Scientist: What surface does this minibinder cover on its target, a DUF2147 domain-containing protein from Microvirga?

The target is: MKSLPLAAFGLSLLMGVAYAQALDPSGTYLSESGETRVRIAKCGQVYCGTIISTQGDARDVNNPDANLRGRSLVGVQMISNIEPSGNGFTGQLYNYKDGKTYTGKMSFAGKSMQLSGCVLGGLICRSQTWAKLN

The starting binder is: QREALEVARRALAILREEAEGDPDLMRFAERLERRFREVEAEAAGQGPRLSPETKRALQSIVDEIVAELAPYFPDAGEEKPSDDPEFQRLLQ

In silico complex, binder last:
Amino acid sequence: MKSLPLAAFGLSLLMGVAYAQALDPSGTYLSESGETRVRIAKCGQVYCGTIISTQGDARDVNNPDANLRGRSLVGVQMISNIEPSGNGFTGQLYNYKDGKTYTGKMSFAGKSMQLSGCVLGGLICRSQTWAKLN
Amino acid sequence: QREALEVARRALAILREEAEGDPDLMRFAERLERRFREVEAEAAGQGPRLSPETKRALQSIVDEIVAELAPYFPDAGEEKPSDDPEFQRLLQ
Repeated sequence: MKSLPLAAFGLSLLMGVAYAQALDPSGTYLSESGETRVRIAKCGQVYCGTIISTQGDARDVNNPDANLRGRSLVGVQMISNIEPSGNGFTGQLYNYKDGKTYTGKMSFAGKSMQLSGCVLGGLICRSQTWAKLN
Repeated sequence: QREALEVARRALAILREEAEGDPDLMRFAERLERRFREVEAEAAGQGPRLSPETKRALQSIVDEIVAELAPYFPDAGEEKPSDDPEFQRLLQ
């Protein structure tokens, strides 16, 4: 007499949760020099990067809007409209040293962010590595 | 490797468009275009891989564009010509 084992395929709840998690860029990042910290957090449907500390009491003196030149750099949105693009993120990168905004590209790996400022429609870039503090 | 030539060609075409009305930037663009034409001529005599000399010449053109157009990040230390990771991958 042969017993046929019931091949009960238990309902795998893991099949319903096999979604890849989206990369979350949120965090506090320290500039390569160690002098500037930027907080990346959700702002509406995108992410934004806000300066939370700088060296000294630096002001936004090169801003193209003269009414903004007296403001502290702390609280300035350095990176805006951060959203997924390809294998990383894109956004708009404000450079308070020259008052210009560049195309920003970001990639996140472990405890770091590669931050690029780009010209010529994003074809030519200069990059830095920022450490993730948290 | 040869895809990097197309990226550089496109970058130079955009640079010329952005240089309209700026005589100094136009002279810069024209100088780089002359150098790029020499790189293209050298590459046409090569197979699917670019020689080390041709790759260096192409990298030099890109480095000059970065130095001229992409100013420092805020509070950066000593600025170096920084390679675009995607462009460097195309050179490999």

Colleague: Mostly strands and adjoining loops, including the target's hydrophobic V119, L120 and I124 and its more polar N95, Y102 and R126. All structures and outcomes here are computed predictions, with nothing measured experimentally.

Scientist: With that binder as the baseline, what does I14→L + E18→R + D75→G do?

Colleague: Predicted affinity decreases. Originally, binder I14 rests on target L120, E18 grazes it, and D75 hydrogen-bonds to target S33. The mutant cannot be placed reliably, so the cause is unclear.

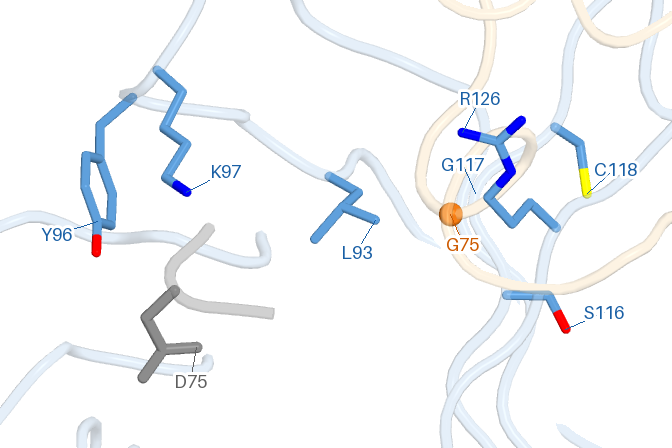
D75→G overlaid on the baseline pose near target Y96 and K97, with the old side chain gray, the new orange and target residues blue. These views use one predicted model apiece and draw its polar contacts as dashes; only those that persist from model to model count as bonds in the text.

Scientist: And I14→W + V62→M + P74→Q?

Colleague: It ranks worse. Binder V62 and P74 only brush target I124 and K97, respectively. Tryptophan might crowd target L120, but the mutant's pose is too uncertain to tell.

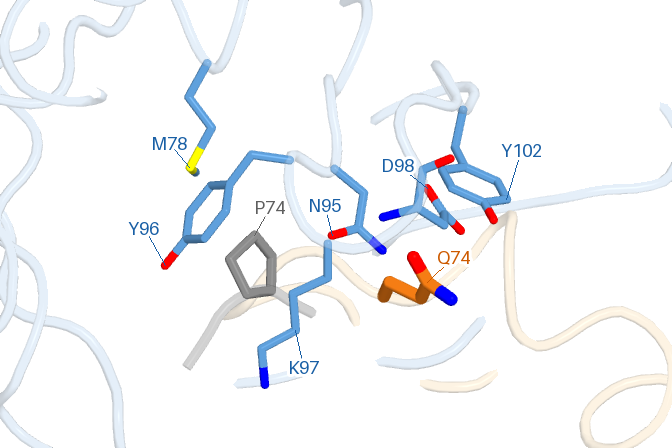
P74→Q overlaid on the baseline pose near target N95 and K97.

Scientist: What about A70→M alone?

Colleague: Predicted affinity increases greatly, making this the baseline. The loop alanine offers a backbone hydrogen bond to target R126, whereas methionine lies against target Y102, G117, V119 and R126. Its long, flexible side chain probably fills space that alanine leaves empty.

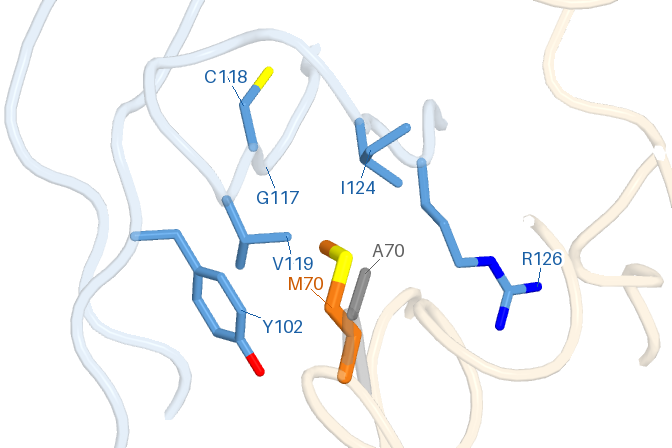
A70→M among target Y102, G117, V119 and R126.

Scientist: How does F73→S compare?

Colleague: It ranks about the same, so F73 stays. The binder's ring contacts target L93, N95, Y102, G117 and R126, while serine hardly reaches the surface. Binder M70 gains a backbone hydrogen bond to target R126, but the contacts don't explain why losing the ring costs so little.

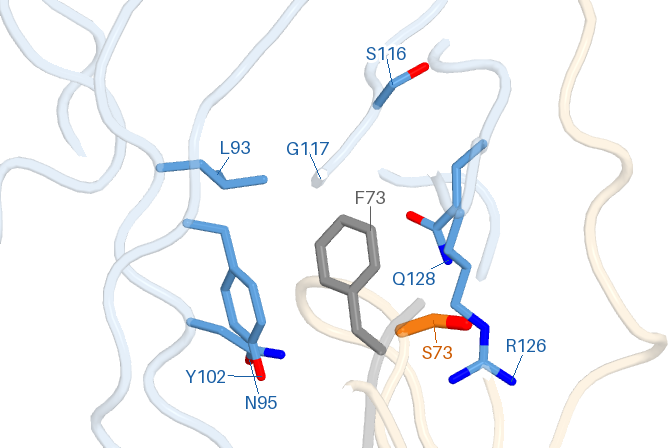
F73→S beside target L93, N95 and R126.

Scientist: And L15→I, in the first helix?

Colleague: Predicted affinity is lower. Either side chain touches target L120, but binder A11 and I65 lose that contact, and A11 also leaves target L123. Isoleucine branches nearer the backbone, which may disturb how the helices sit.

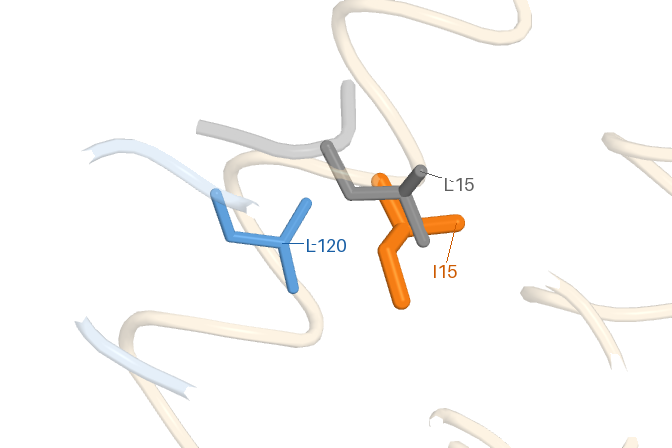
L15→I beside target L120.

Scientist: What happens with A11→I + M70→Y + F73→H?

Colleague: It is predicted to bind far worse. Binder I11 keeps target L123 but loses L120 and I124. Binder Y70 retains methionine's partners and adds hydrogen bonding, while H73 only skims target N95. Since serine is tolerated at 73, disrupted helix packing is a plausible cause, though no substitution is isolated.

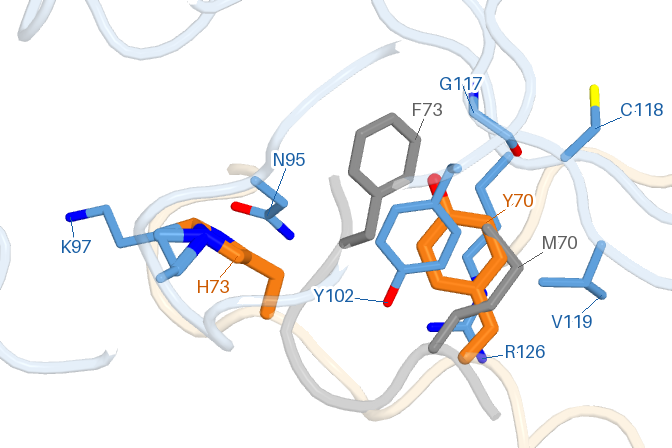
M70→Y + F73→H near target N95, Y102 and G117.

Scientist: Where does E18→S + D84→P land?

Colleague: Predicted affinity is essentially unchanged, and the baseline stays. Binder position 18 loses its faint touch on target L120, position 84 leaves target C125, and the pose shifts. New backbone hydrogen bonding to target R126 may compensate.

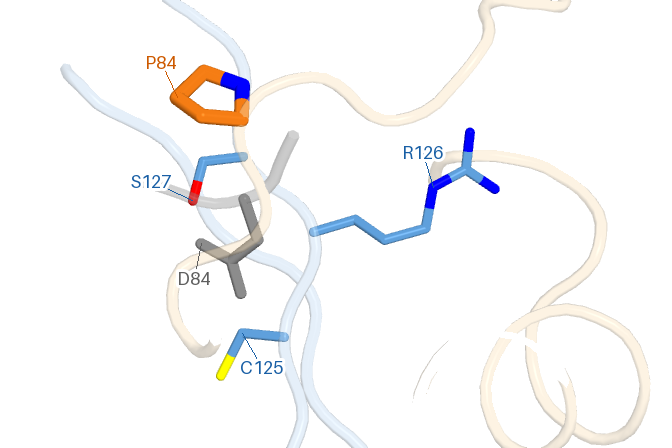
D84→P near target C125, R126 and S127.

Scientist: And V66→L + D75→G?

Colleague: It ranks better and becomes the baseline. In the third helix, the longer L66 reaches target I124 as well as R126. Binder G75 gives up a salt bridge to target K97, escapes the like charge of target E35, and hydrogen-bonds through its backbone to target S31, S33 and Y96. Either substitution could be responsible.

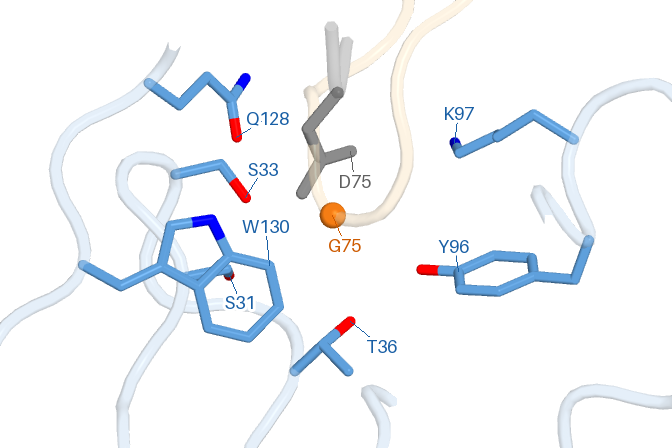
D75→G near target S31, S33 and Y96.

Scientist: What does L69→Q + Y72→W do?

Colleague: Predicted affinity holds steady, and neither is kept. Binder Q69 loses target L120 but retains V119 and the backbone hydrogen bond to target Y102. Binder W72 adds contact with target D98. The effects may be small or may cancel.

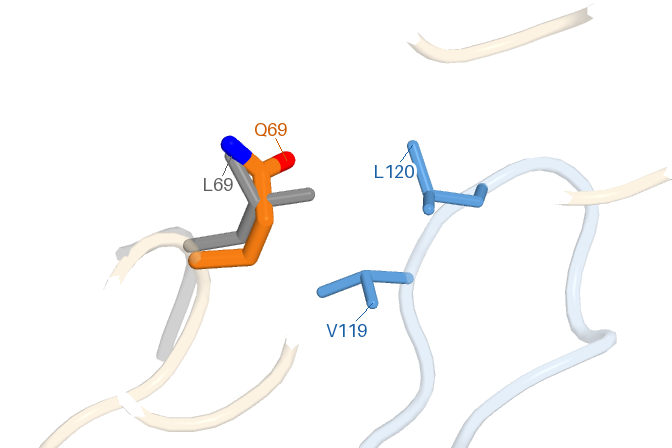
L69→Q beside target V119 and L120.

Scientist: And Y72→N by itself?

Colleague: It ranks level with the baseline, which stands. Like tyrosine, asparagine leans on target K97 and makes a backbone hydrogen bond to target N95, so an aromatic ring seems unnecessary.

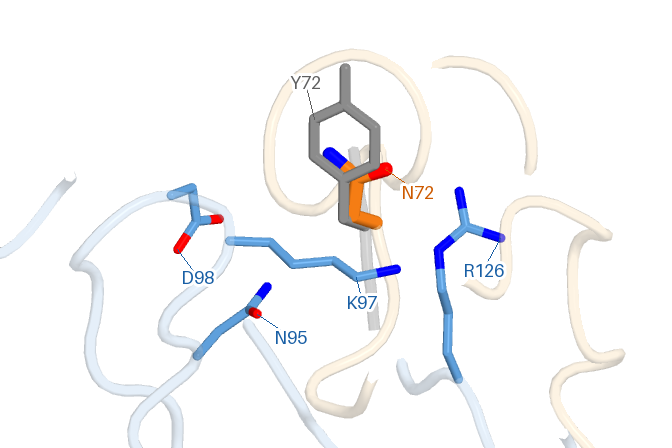
Y72→N near target N95 and K97.

Scientist: How about I14→A + G75→D?

Colleague: It is predicted to bind about equally well and isn't adopted. Binder A14 still touches target L120, and D75 hydrogen-bonds to target S31, S33 and Q128. Tolerance of aspartate hints that V66→L drives the earlier gain, although I14→A clouds the comparison.

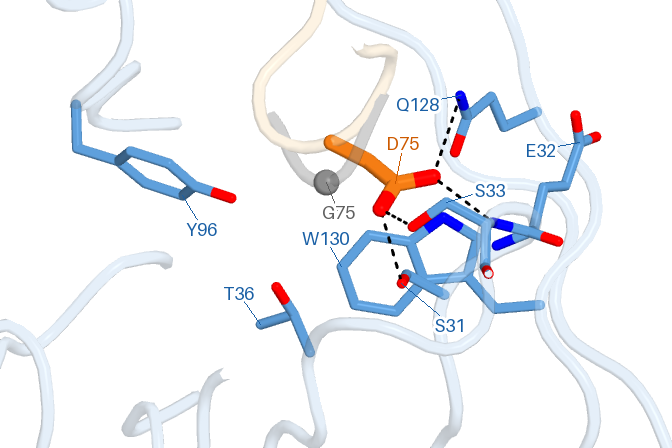
G75→D near target S31, S33 and Q128.

Scientist: And Y72→N + P74→L + E79→V?

Colleague: Predicted affinity is higher, so all three enter the baseline. Binder L74 trades target L93 for Y96 and Q128, and its backbone hydrogen-bonds to target N95 and Q128. Replacing proline frees a backbone NH and may let the loop settle. Binder N72 keeps tyrosine's contacts, V79 grazes target R126, and binder D83 gains a salt bridge to that arginine. Y72→N is neutral alone, which points toward the other substitutions without separating them.

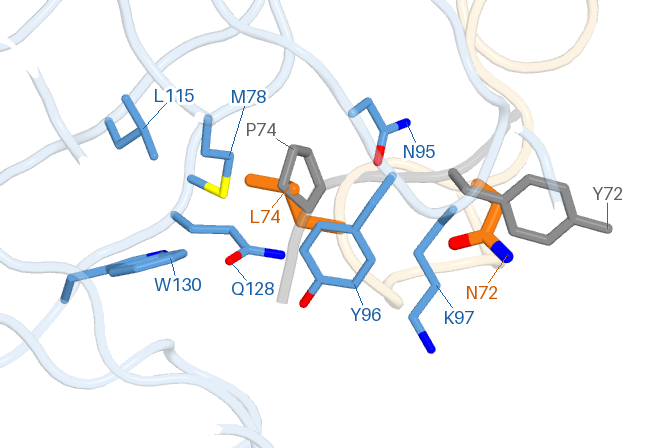
P74→L + Y72→N near target M78, N95, Y96 and Q128.

Scientist: What comes of L66→F + L74→M?

Colleague: Predicted affinity decreases sharply. Binder F66 keeps target I124, C125 and R126, while M74 loses packing against target Q128 and the backbone hydrogen bond to target N95. Binder A11 also leaves target L123. The bulky ring or altered loop may fit poorly, but these modest changes don't fully explain the drop.

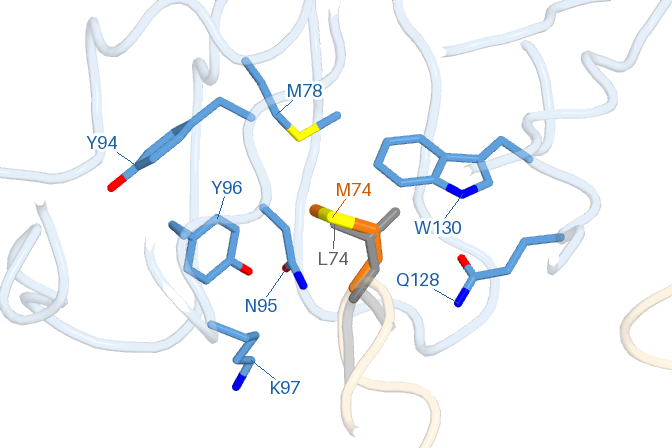
L74→M near target M78, N95 and Q128.

Scientist: And T54→V + E78→G + P85→V?

Colleague: The ranking hardly moves, so the baseline remains. Binder position 54 has no lasting contact either way, and V85 loosens proline's contact with target S127. Binder G78 preserves the backbone hydrogen bond to target R126, which needs no side chain.

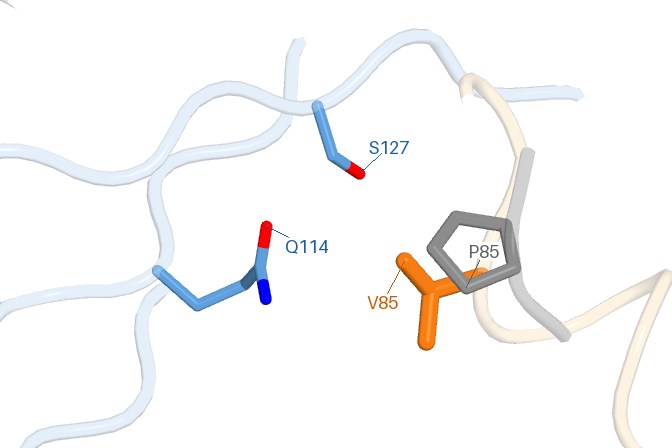
P85→V near target Q114 and S127.

Scientist: What about A11→F + I14→V + E78→Y?

Colleague: This mutant ranks far worse. Binder F11 adds target I124 and V14 adds target L123, yet binder I65 loses target L120, and Y78 loses the backbone bond to target R126. Bulk at 11 may displace neighboring contacts, though the other substitutions could contribute.

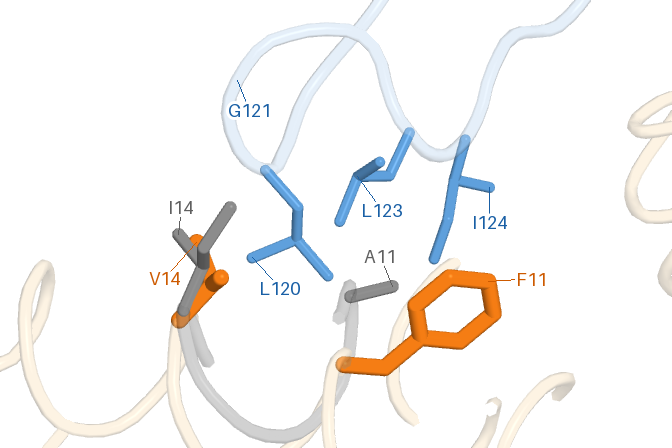
A11→F + I14→V beside target L120, L123 and I124.

Scientist: And R10→G + L66→P?

Colleague: Predicted affinity is far lower. In the baseline, binder R10 lies against target L123, and L66 against target I124, C125 and R126. The mutant has no dependable pose. Glycine and proline both tend to destabilize helices, which may be the reason.

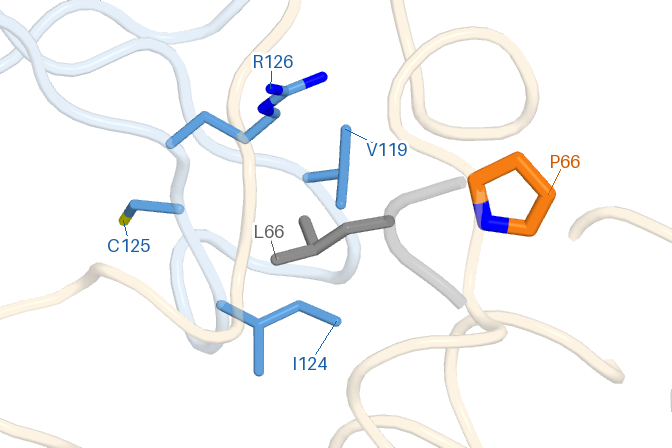
L66→P overlaid on the baseline pose near target I124, C125 and R126.

Scientist: Which design ranks highest overall?

Colleague: The one carrying V66→L + A70→M + Y72→N + P74→L + D75→G + E79→V. It is predicted to bind far better than the start, with a confidently modelled interface.

Its sequence is: QREALEVARRALAILREEAEGDPDLMRFAERLERRFREVEAEAAGQGPRLSPETKRALQSIVDEILAELMPNFLGAGEVKPSDDPEFQRLLQ

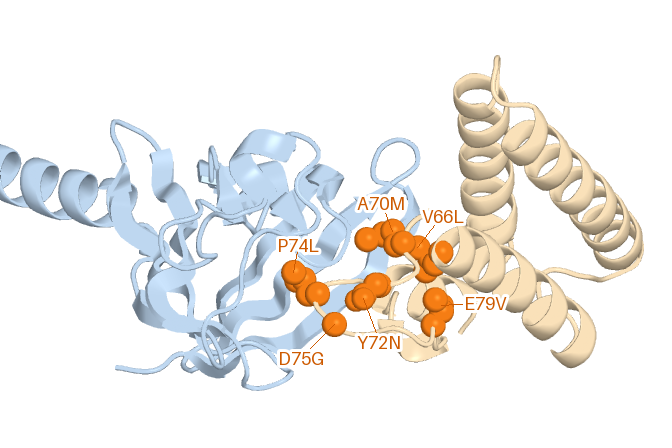
The final complex, with the target pale blue, the binder pale orange and side chains differing from the start as orange spheres.

Scientist: So what does this target want from a binder?

Colleague: The predictions most clearly favor methionine at binder position 70, against target Y102, G117, V119 and R126. Over the target's hydrophobic L120, L123 and I124, they favor helices bearing a small residue at 11 and leucines at 15 and 66. They also favor a binder loop with leucine at 74, backbone hydrogen bonds to target N95, R126 and Q128, and D83 paired with target R126. The preferences at 11, 66 and 74 come from combined substitutions, so they are less certain.

Binder positions 72, 73 and 75 tolerate quite different side chains. The predictions argue against isoleucine at 15 and, more tentatively, against bulk at 11, an aromatic ring at 66, and glycine or proline within the contacting helices.